Editing a minibinder against the receptor kinase-like protein Xa21 of Jatropha curcas

Target sequence: MSNLRIAEYGLGSKVSTKGDIYSYGILLLEMITRKRPTDDMFKEGLNLRKFVESALPNEVSEVADPILLQEGGQSNDRIMIECLISILEIGISCSAELPTDRMDISDAAIEHCLIRDKLKDI

Starting binder sequence: DDDDDDDRDARVAELAARHARSAGEFLARVIRKRYPGDPDSAREWERRFERTARRFRRAIRRRRRRR

This is the structural model for those sequences.
């Protein structure tokens, strides 16, 4: 049986960019926090997106995987924290509940470029 | 003239497309710190990111060539 790649076929004659952006946003949040959207702590109105959003920008250490914050080097900690915050903010913007509130794909690509420039000195 | 707005927007879009892979490589390094000696887990995340970046690239190309 051949494998079907549903995302490559799209729906109808259009490619669904808003669904792809949403999944990308969730992926970013999951990667940085090390928490699945289905984690047992997410109940009674709390979800991964709200968990992260309530901690930004001043409490990123409360939601990010601690191993990401322990790179060492005192001069690099501030740049790493700023990059983590930027990535999480992209994740939140991409995962907005309403598709029309989500980040446009061109803007998401620009944000990746800005993040890369910040990481260039690491 | 190196300040044309339309040309600048097009170059930013091209740079952003090239940098999508670099962001994926950065995040893949994050995973490898998290799972040292477990290349299968790191490779799974990297493949998910690469698939998403390829979908973004195709979607941008189709929007620019709608007709």
């Amino acid at each position: 049986m051949s494998n079907l790649r549903i995302a490559e076929y799209g729906l109808g004659s259009k490619v669904s960019t808003k669904g792809d952006i949403y999944s990308y946003g969730i992926l970013l949040l999951e990667m940085i926090t090390r928490k699945r959207p289905t984690d047992d702590m997410f109940k009674e109105g709390l979800n991964l997106r709200k968990f992260v959003e309530s901690a930004l920008p001043n409490e990123v250490s409360e939601v990010a995987d601690p191993i990401l914050l322990q790179e060492g080097g005192q001069s690099n900690d501030r740049i790493m924290i700023e990059c983590l915050i930027s990535i999480l903010e992209i994740g939140i913007s991409c995962s907005a509940e309403l598709p029309t509130d989500r980040m446009d794909i061109s803007d998401a690509a620009i944000e990746h470029c800005l993040i890369r420039d910040k990481l260039k000195d690491i | 003239d190196d300040d044309d707005d339309d040309d600048r927007d097009a170059r930013v879009a091209e740079l952003a497309a090239r940098h999508a892979r670099s962001a994926g490589e950065f995040l893949a390094r994050v995973i490898r710190k998290r799972y040292p000696g477990d290349p299968d887990s790191a490779r799974e995340w990297e493949r998910r990111f690469e698939r998403t970046a390829r979908r973004f690239r195709r979607a941008i190309r189709r929007r620019r060539r709608r007709r």

Nothing here is measured in a laboratory: all structures and effects on binding are computed predictions.

What happens with p.Leu27Lys, in the binder's first helix?

Result: The modelled interface improves greatly, and this variant becomes the best design so far. Leu27 only packs against target Met31. Lysine keeps that contact while adding a hydrogen bond to the Met31 backbone and a salt bridge with target Asp65. Its slender chain and charged tip probably suit a spot where a greasy side chain lies beside polar partners. The binder also shifts, bringing its Phe26 onto target Leu68 and its Ala23 onto Met31.

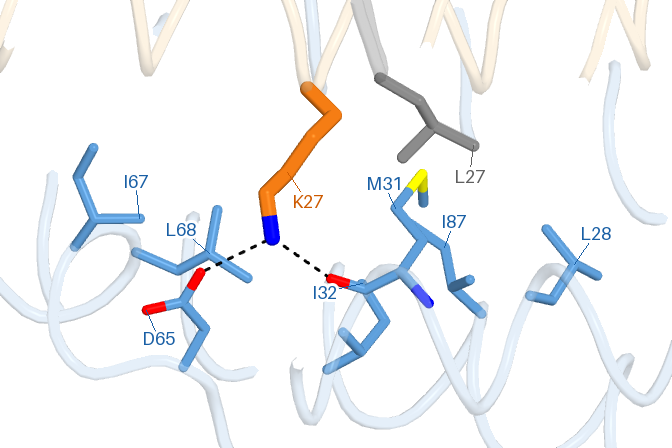
The p.Leu27Lys edit near target Met31 and Asp65, with the old side chain gray, the new one orange and target residues blue. Only one of the repeated predictions is pictured each time, with dashes for its possible hydrogen bonds; the text counts only contacts that most of the models share.

How does the binder respond to p.His19Gln + p.Lys27Asp + p.Thr52Leu, spread over both helices?

Result: These edits are predicted to be severely damaging and are discarded. The variant has no reliable placement on the target. Before the edits, binder His19 touches target His112 and binder Thr52 touches target Tyr24. Aspartate at 27 would put a negative charge where lysine pairs with target Asp65, a plausible cause, though the edits cannot be judged separately.

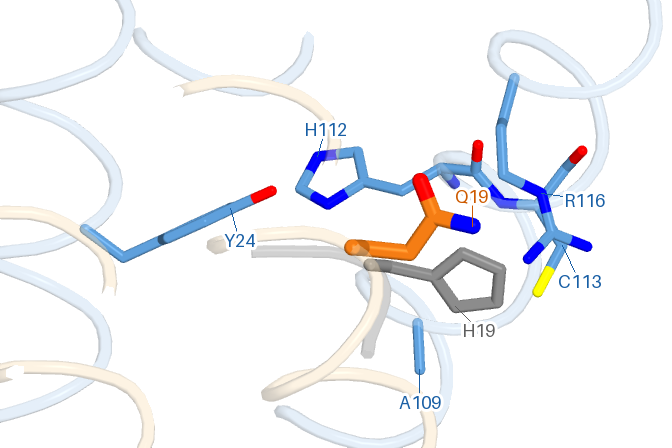
The p.His19Gln edit with target Ala109, His112, Cys113 and Arg116.

What comes of p.Val12Ala + p.Ala23Ile in the first helix, with p.Ala59His in the second?

Result: The predicted effect is positive, and all three edits are carried forward. Ala12 lies against target Ile105 and Ser106, as valine does. The larger Ile23 trades target Met31 for Leu28 and His112, while His59 replaces packing on target Thr17 with a hydrogen bond to target Asp20. Binder Arg29 also gains a hydrogen bond to the backbone of target Leu119. Fuller hydrophobic packing and the new polar bonds may each contribute.

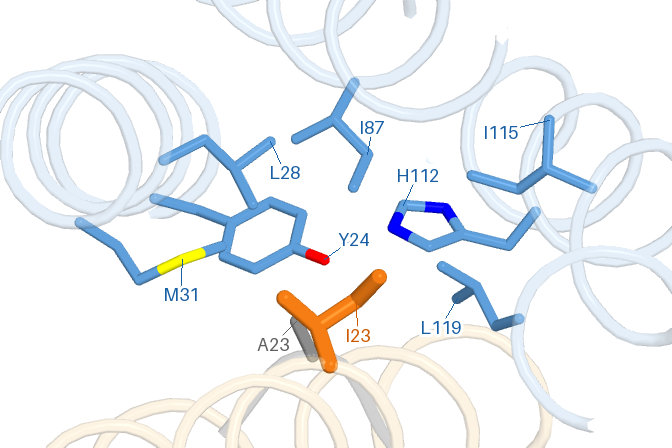
The p.Ala23Ile edit among target Leu28, Met31, His112 and Ile115.

Does p.Leu15Ile, in the first helix, make a difference?

Result: It is predicted to be tolerated, with no clear gain, so leucine stays. Leu15 grazes target Ala109, and isoleucine sits more fully against it. Rearranging an equally large hydrophobic side chain seems to matter little here.

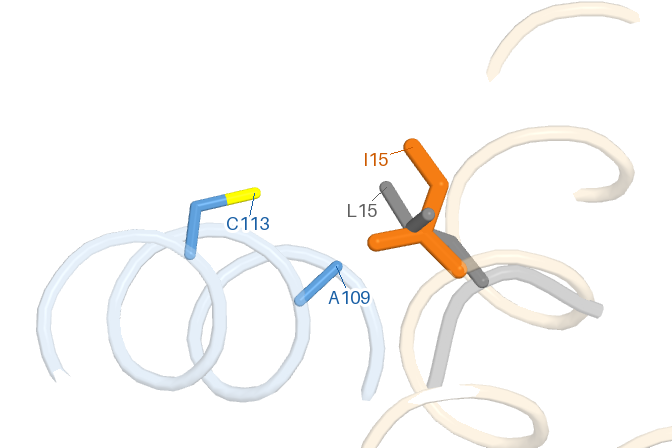
The p.Leu15Ile edit beside target Ala109 and Cys113.

What about p.Arg63Gln, late in the second helix?

Result: The modelled interaction is essentially unchanged, and the edit is not kept. In the best design so far, Arg63 has no lasting contact with the target, and glutamine makes none either, which probably explains why the charge is dispensable.

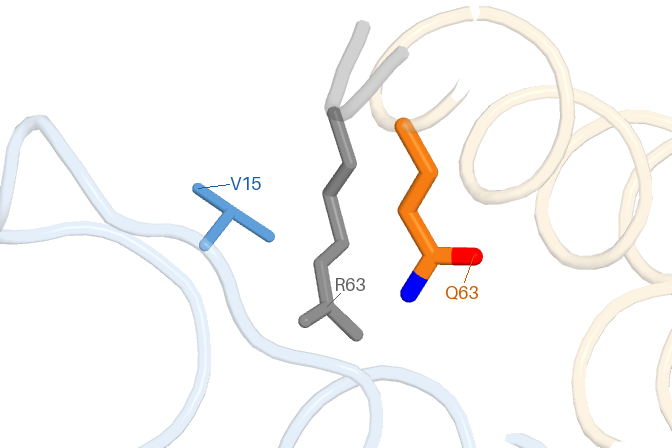
The p.Arg63Gln edit with target Val15.

What follows from p.His19Gly, in the middle of the first helix?

Result: This edit is predicted to weaken binding sharply and is dropped. His19 rests against target Ala109, His112, Cys113 and Arg116, whereas glycine, with no side chain, only brushes His112 and Arg116. The binder moves, its Ala12 and Ala16 lose target Ile105, and its Arg18 approaches the like-charged target Arg116. With these neighbours, the histidine seems to help keep the helix seated.

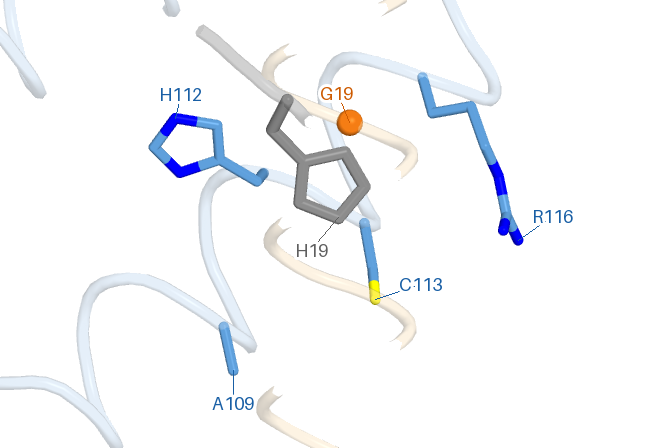
The p.His19Gly edit facing target Ala109, His112, Cys113 and Arg116.

How does p.Lys27Arg + p.Arg29Tyr in the first helix fare, together with p.Arg66Ile near the binder's end?

Result: The modelled interface deteriorates badly, and none of the edits is retained. No dependable bound arrangement emerges. Arginine keeps the charge at 27, but its broad tip may not fit lysine's place between target Met31 and Asp65. Tyrosine replaces the arginine that bonds to the backbone of target Leu119, while Arg66 has no steady contact to lose. The responsible edit is unknown.

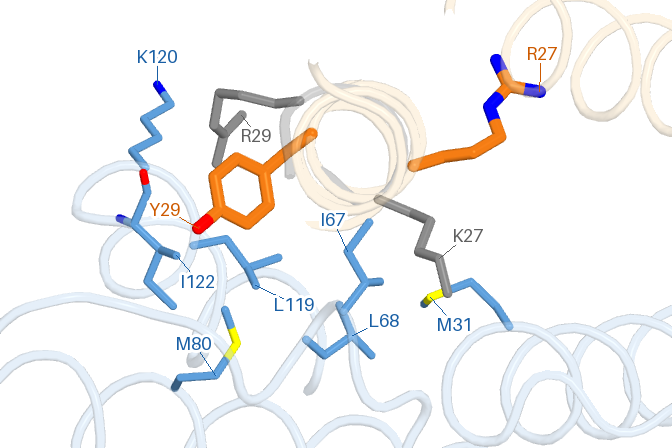
The p.Arg29Tyr and p.Lys27Arg edits, overlaid on the earlier design's pose, near target Met31, Leu68 and Leu119.

What is the effect of p.Lys33Val + p.Tyr35Trp + p.Arg55Asn, in the first helix, the loop and the second helix respectively?

Result: The predicted effect is strongly negative, so the best design so far stands. The variant cannot be placed with confidence. Beforehand, binder Lys33 has no steady partner, Tyr35 leans on target Ile67 and Arg55 on target Asp20. Tryptophan might crowd the loop, and valine and asparagine both favor helices less than the residues they replace, but these remain guesses.

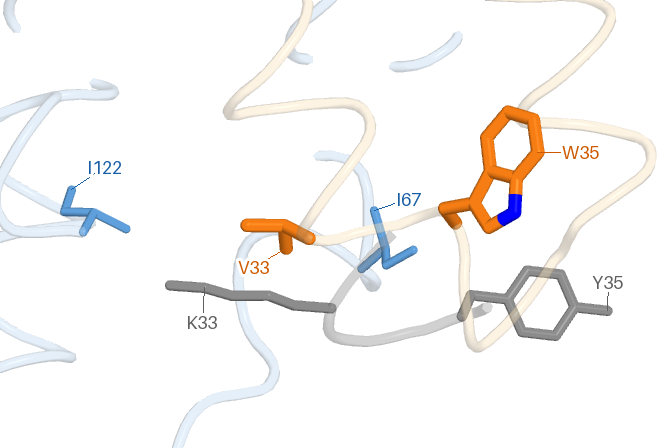
The p.Lys33Val and p.Tyr35Trp edits, superimposed on the earlier design's pose, with target Ile67 and Ile122.

And p.Ala16Gly in the first helix, with p.Arg48Glu + p.Phe56Pro in the second?

Result: The combination is predicted to be highly damaging and is set aside. It yields no trustworthy complex. Glycine removes the methyl group that meets target Ile105, and glutamate reverses the charge that pairs with target Glu30. Proline, a helix breaker, replaces a ring lying across target Asp20, Ile21, Tyr24 and Ile105. Any of these could account for the loss.

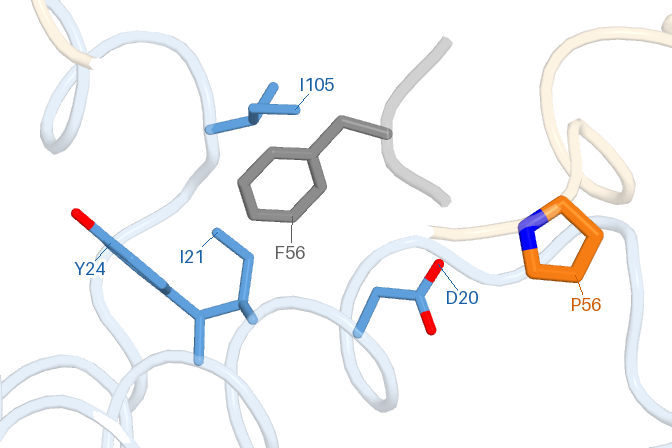
The p.Phe56Pro edit, laid over the earlier design's pose, with target Asp20, Ile21, Tyr24 and Ile105.

What happens when p.Asp9Arg + p.Ala16Val + p.His19Gly are combined along the first helix?

Result: The modelled interaction gets stronger, and this variant is now the best design so far. Position 9 has no steady target contact before or after. Val16 keeps alanine's contact with target Ile105 and adds Ala108 and Ala109, while Gly19 only skims the target. Binder Leu15 gains target Cys113 and binder Ser22 hydrogen-bonds to target Arg116, although binder Arg29 loses its backbone bond.

The glycine that is so costly alone is thus accommodated in company. Valine may supply support that histidine otherwise provides, but its role is not separated from that of Arg9.

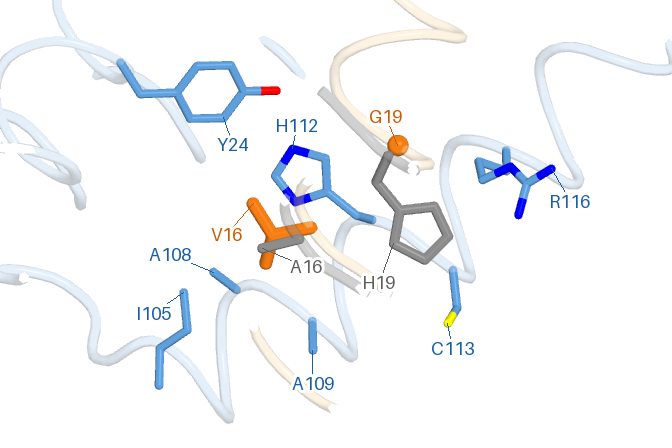
The p.His19Gly and p.Ala16Val edits near target Ile105, Ala108, Ala109 and His112.

Where does p.Ser22Asp + p.Phe26Met + p.Val30Ile, all in the first helix, lead?

Result: The predicted effect is neutral, and the edits are not adopted. Asp22 gives up serine's hydrogen bond to target Arg116. Met26 keeps target Leu119 and Ile122 but loses the contacts that phenylalanine makes with Leu68 and Met80. Ile30 covers target Ile67 and Leu68 just as valine does. Binder Ile23 gains target Leu119, which may offset the losses.

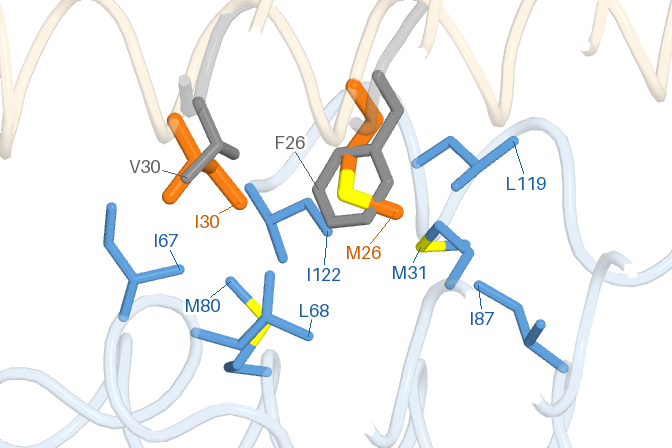
The p.Phe26Met and p.Val30Ile edits among target Ile67, Leu68, Met80, Leu119 and Ile122.

What does p.Lys27Tyr in the first helix do alongside p.Trp45Phe + p.Arg48His in the second?

Result: The modelled interaction gets much weaker, and the variant is abandoned. The binder sits differently: Tyr27 leaves target Met31 and Asp65, bonding to the backbone of target Met80 and touching Leu84 and Leu119. Phe45 keeps target Met31 but exchanges Glu30 for Ile32 and Leu68. His48 meets Met31 in place of target Leu27 and Glu30. The new packing apparently cannot make up for the lost salt bridges with Asp65 and Glu30.

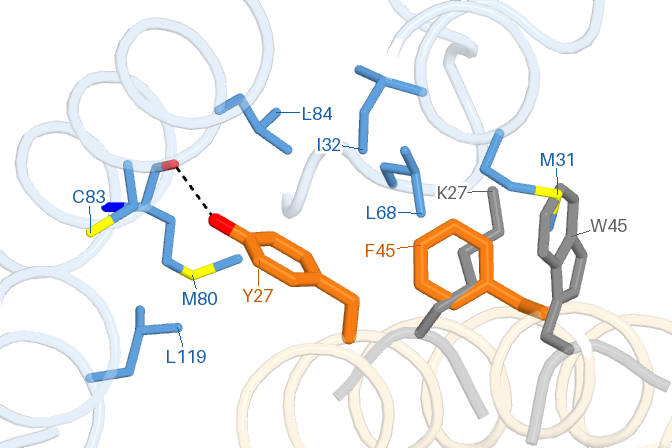
The p.Lys27Tyr and p.Trp45Phe edits with target Met31, Ile32, Leu68, Met80 and Leu84.

How about p.Phe26Tyr + p.Arg29Asp in the first helix, with p.Phe49Val in the second?

Result: These edits are predicted to weaken binding and are left behind. Tyr26 keeps most of phenylalanine's partners but loses target Met80, and Asp29 loses arginine's faint touch on target Leu119. Phe49 spans target Tyr24, Leu27, Leu28 and Met31, whereas the short valine scarcely reaches Leu27 and Met31. Underfilling this hydrophobic patch is a likely contributor.

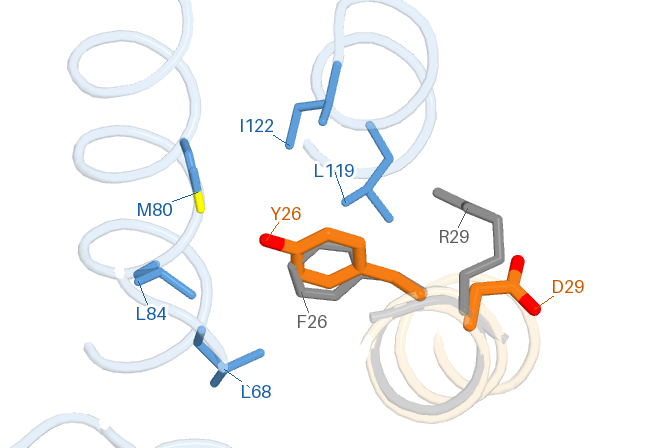
The p.Phe26Tyr and p.Arg29Asp edits near target Leu68, Met80, Leu119 and Ile122.

Does p.Ile31Leu, toward the end of the first helix, change anything?

Result: The modelled interface holds level, and isoleucine remains. Both side chains rest on target Ile67, suggesting that either hydrophobic shape will serve.

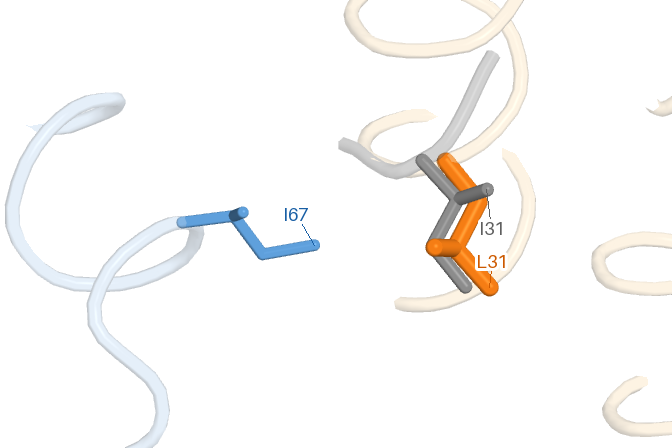
The p.Ile31Leu edit beside target Ile67.

What if that edit is joined by two in the second helix, as p.Ile31Leu + p.Phe49Asn + p.Arg58Asp?

Result: The predicted effect is heavily negative, and the edits are rejected. No convincing bound position is found. Leu31 is tolerated alone, so suspicion falls on the others. Arg58 has no steady target contact, making the small, polar asparagine on the hydrophobic patch around target Leu27 and Met31 the likelier cause, though the charge reversal could also matter.

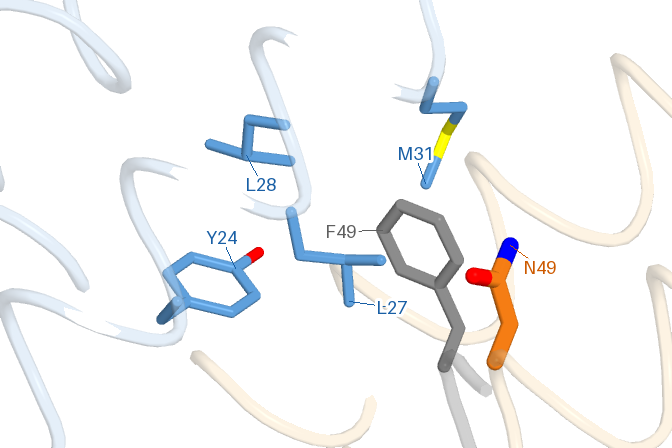
The p.Phe49Asn edit facing target Tyr24, Leu27, Leu28 and Met31.

How does the binder take p.Ser22Asp + p.Ile23Val in the first helix, with p.Phe49Met in the second?

Result: The set is predicted to be tolerated without improving matters, and it is not kept. Asp22 now forms a salt bridge with target Arg116, replacing serine's hydrogen bond. Val23 keeps target Leu28 and trades Ile115 for Met31 and Ile87. Met49 still covers target Tyr24, Leu27 and Met31, losing only Leu28. A long hydrophobic chain seems able to stand in for the ring here.

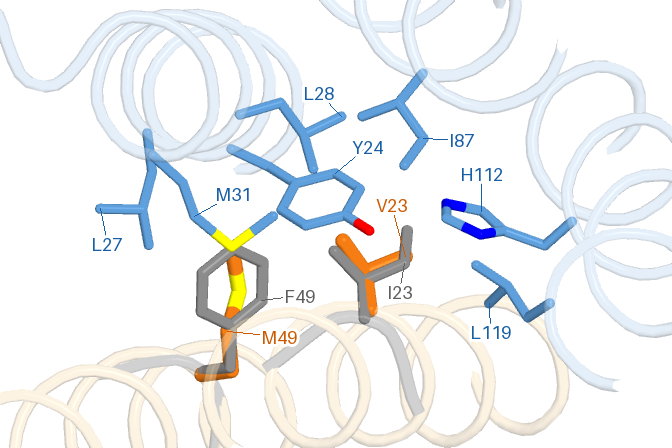
The p.Ile23Val and p.Phe49Met edits among target Tyr24, Leu27, Leu28, Met31 and Ile87.

Which design comes out best overall?

It carries p.Asp9Arg + p.Val12Ala + p.Ala16Val + p.His19Gly + p.Ala23Ile + p.Leu27Lys + p.Ala59His. Its interface is confidently modelled, and it is predicted to bind far better than the starting design.

Final binder sequence: DDDDDDDRRARAAELVARGARSIGEFKARVIRKRYPGDPDSAREWERRFERTARRFRRHIRRRRRRR

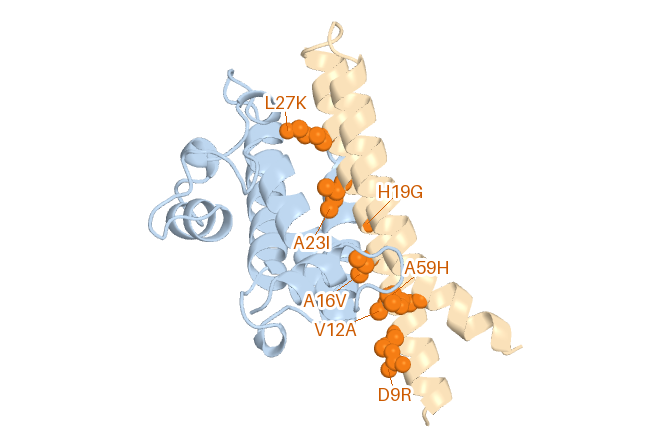
The whole final complex, with the target pale blue, the binder pale orange and side chains that differ from the start shown as orange spheres.

What does this target want from a binder?

The predictions favor a broad hydrophobic face. On the binder's first helix, Ala12, Leu15 and Val16 cover the target stretch from Ile105 to Cys113, and a branched side chain at 23 meets target Leu28. Position 26 suits a large hydrophobic residue against target Leu119 and Ile122, while aliphatic residues at 30 and 31 meet target Ile67. On the second helix, Trp45, Phe49 and Phe56 cover the target surface from Asp20 to Met31, with methionine a possible alternative at 49.

They also favor well-placed polar partners. Binder Lys27, reaching target Asp65 and the Met31 backbone, is the only edit predicted to be advantageous on its own. Binder Arg48 pairs with target Glu30, His59 with target Asp20, and Ser22 with target Arg116.

The predictions argue against replacing Lys27, removing the positive charge at 48, putting a small or polar residue at 49, or placing proline at 56, although each warning rests on combined edits. Glycine at 19 is disfavored alone and accepted only alongside Arg9 and Val16, so it should be judged with its neighbours.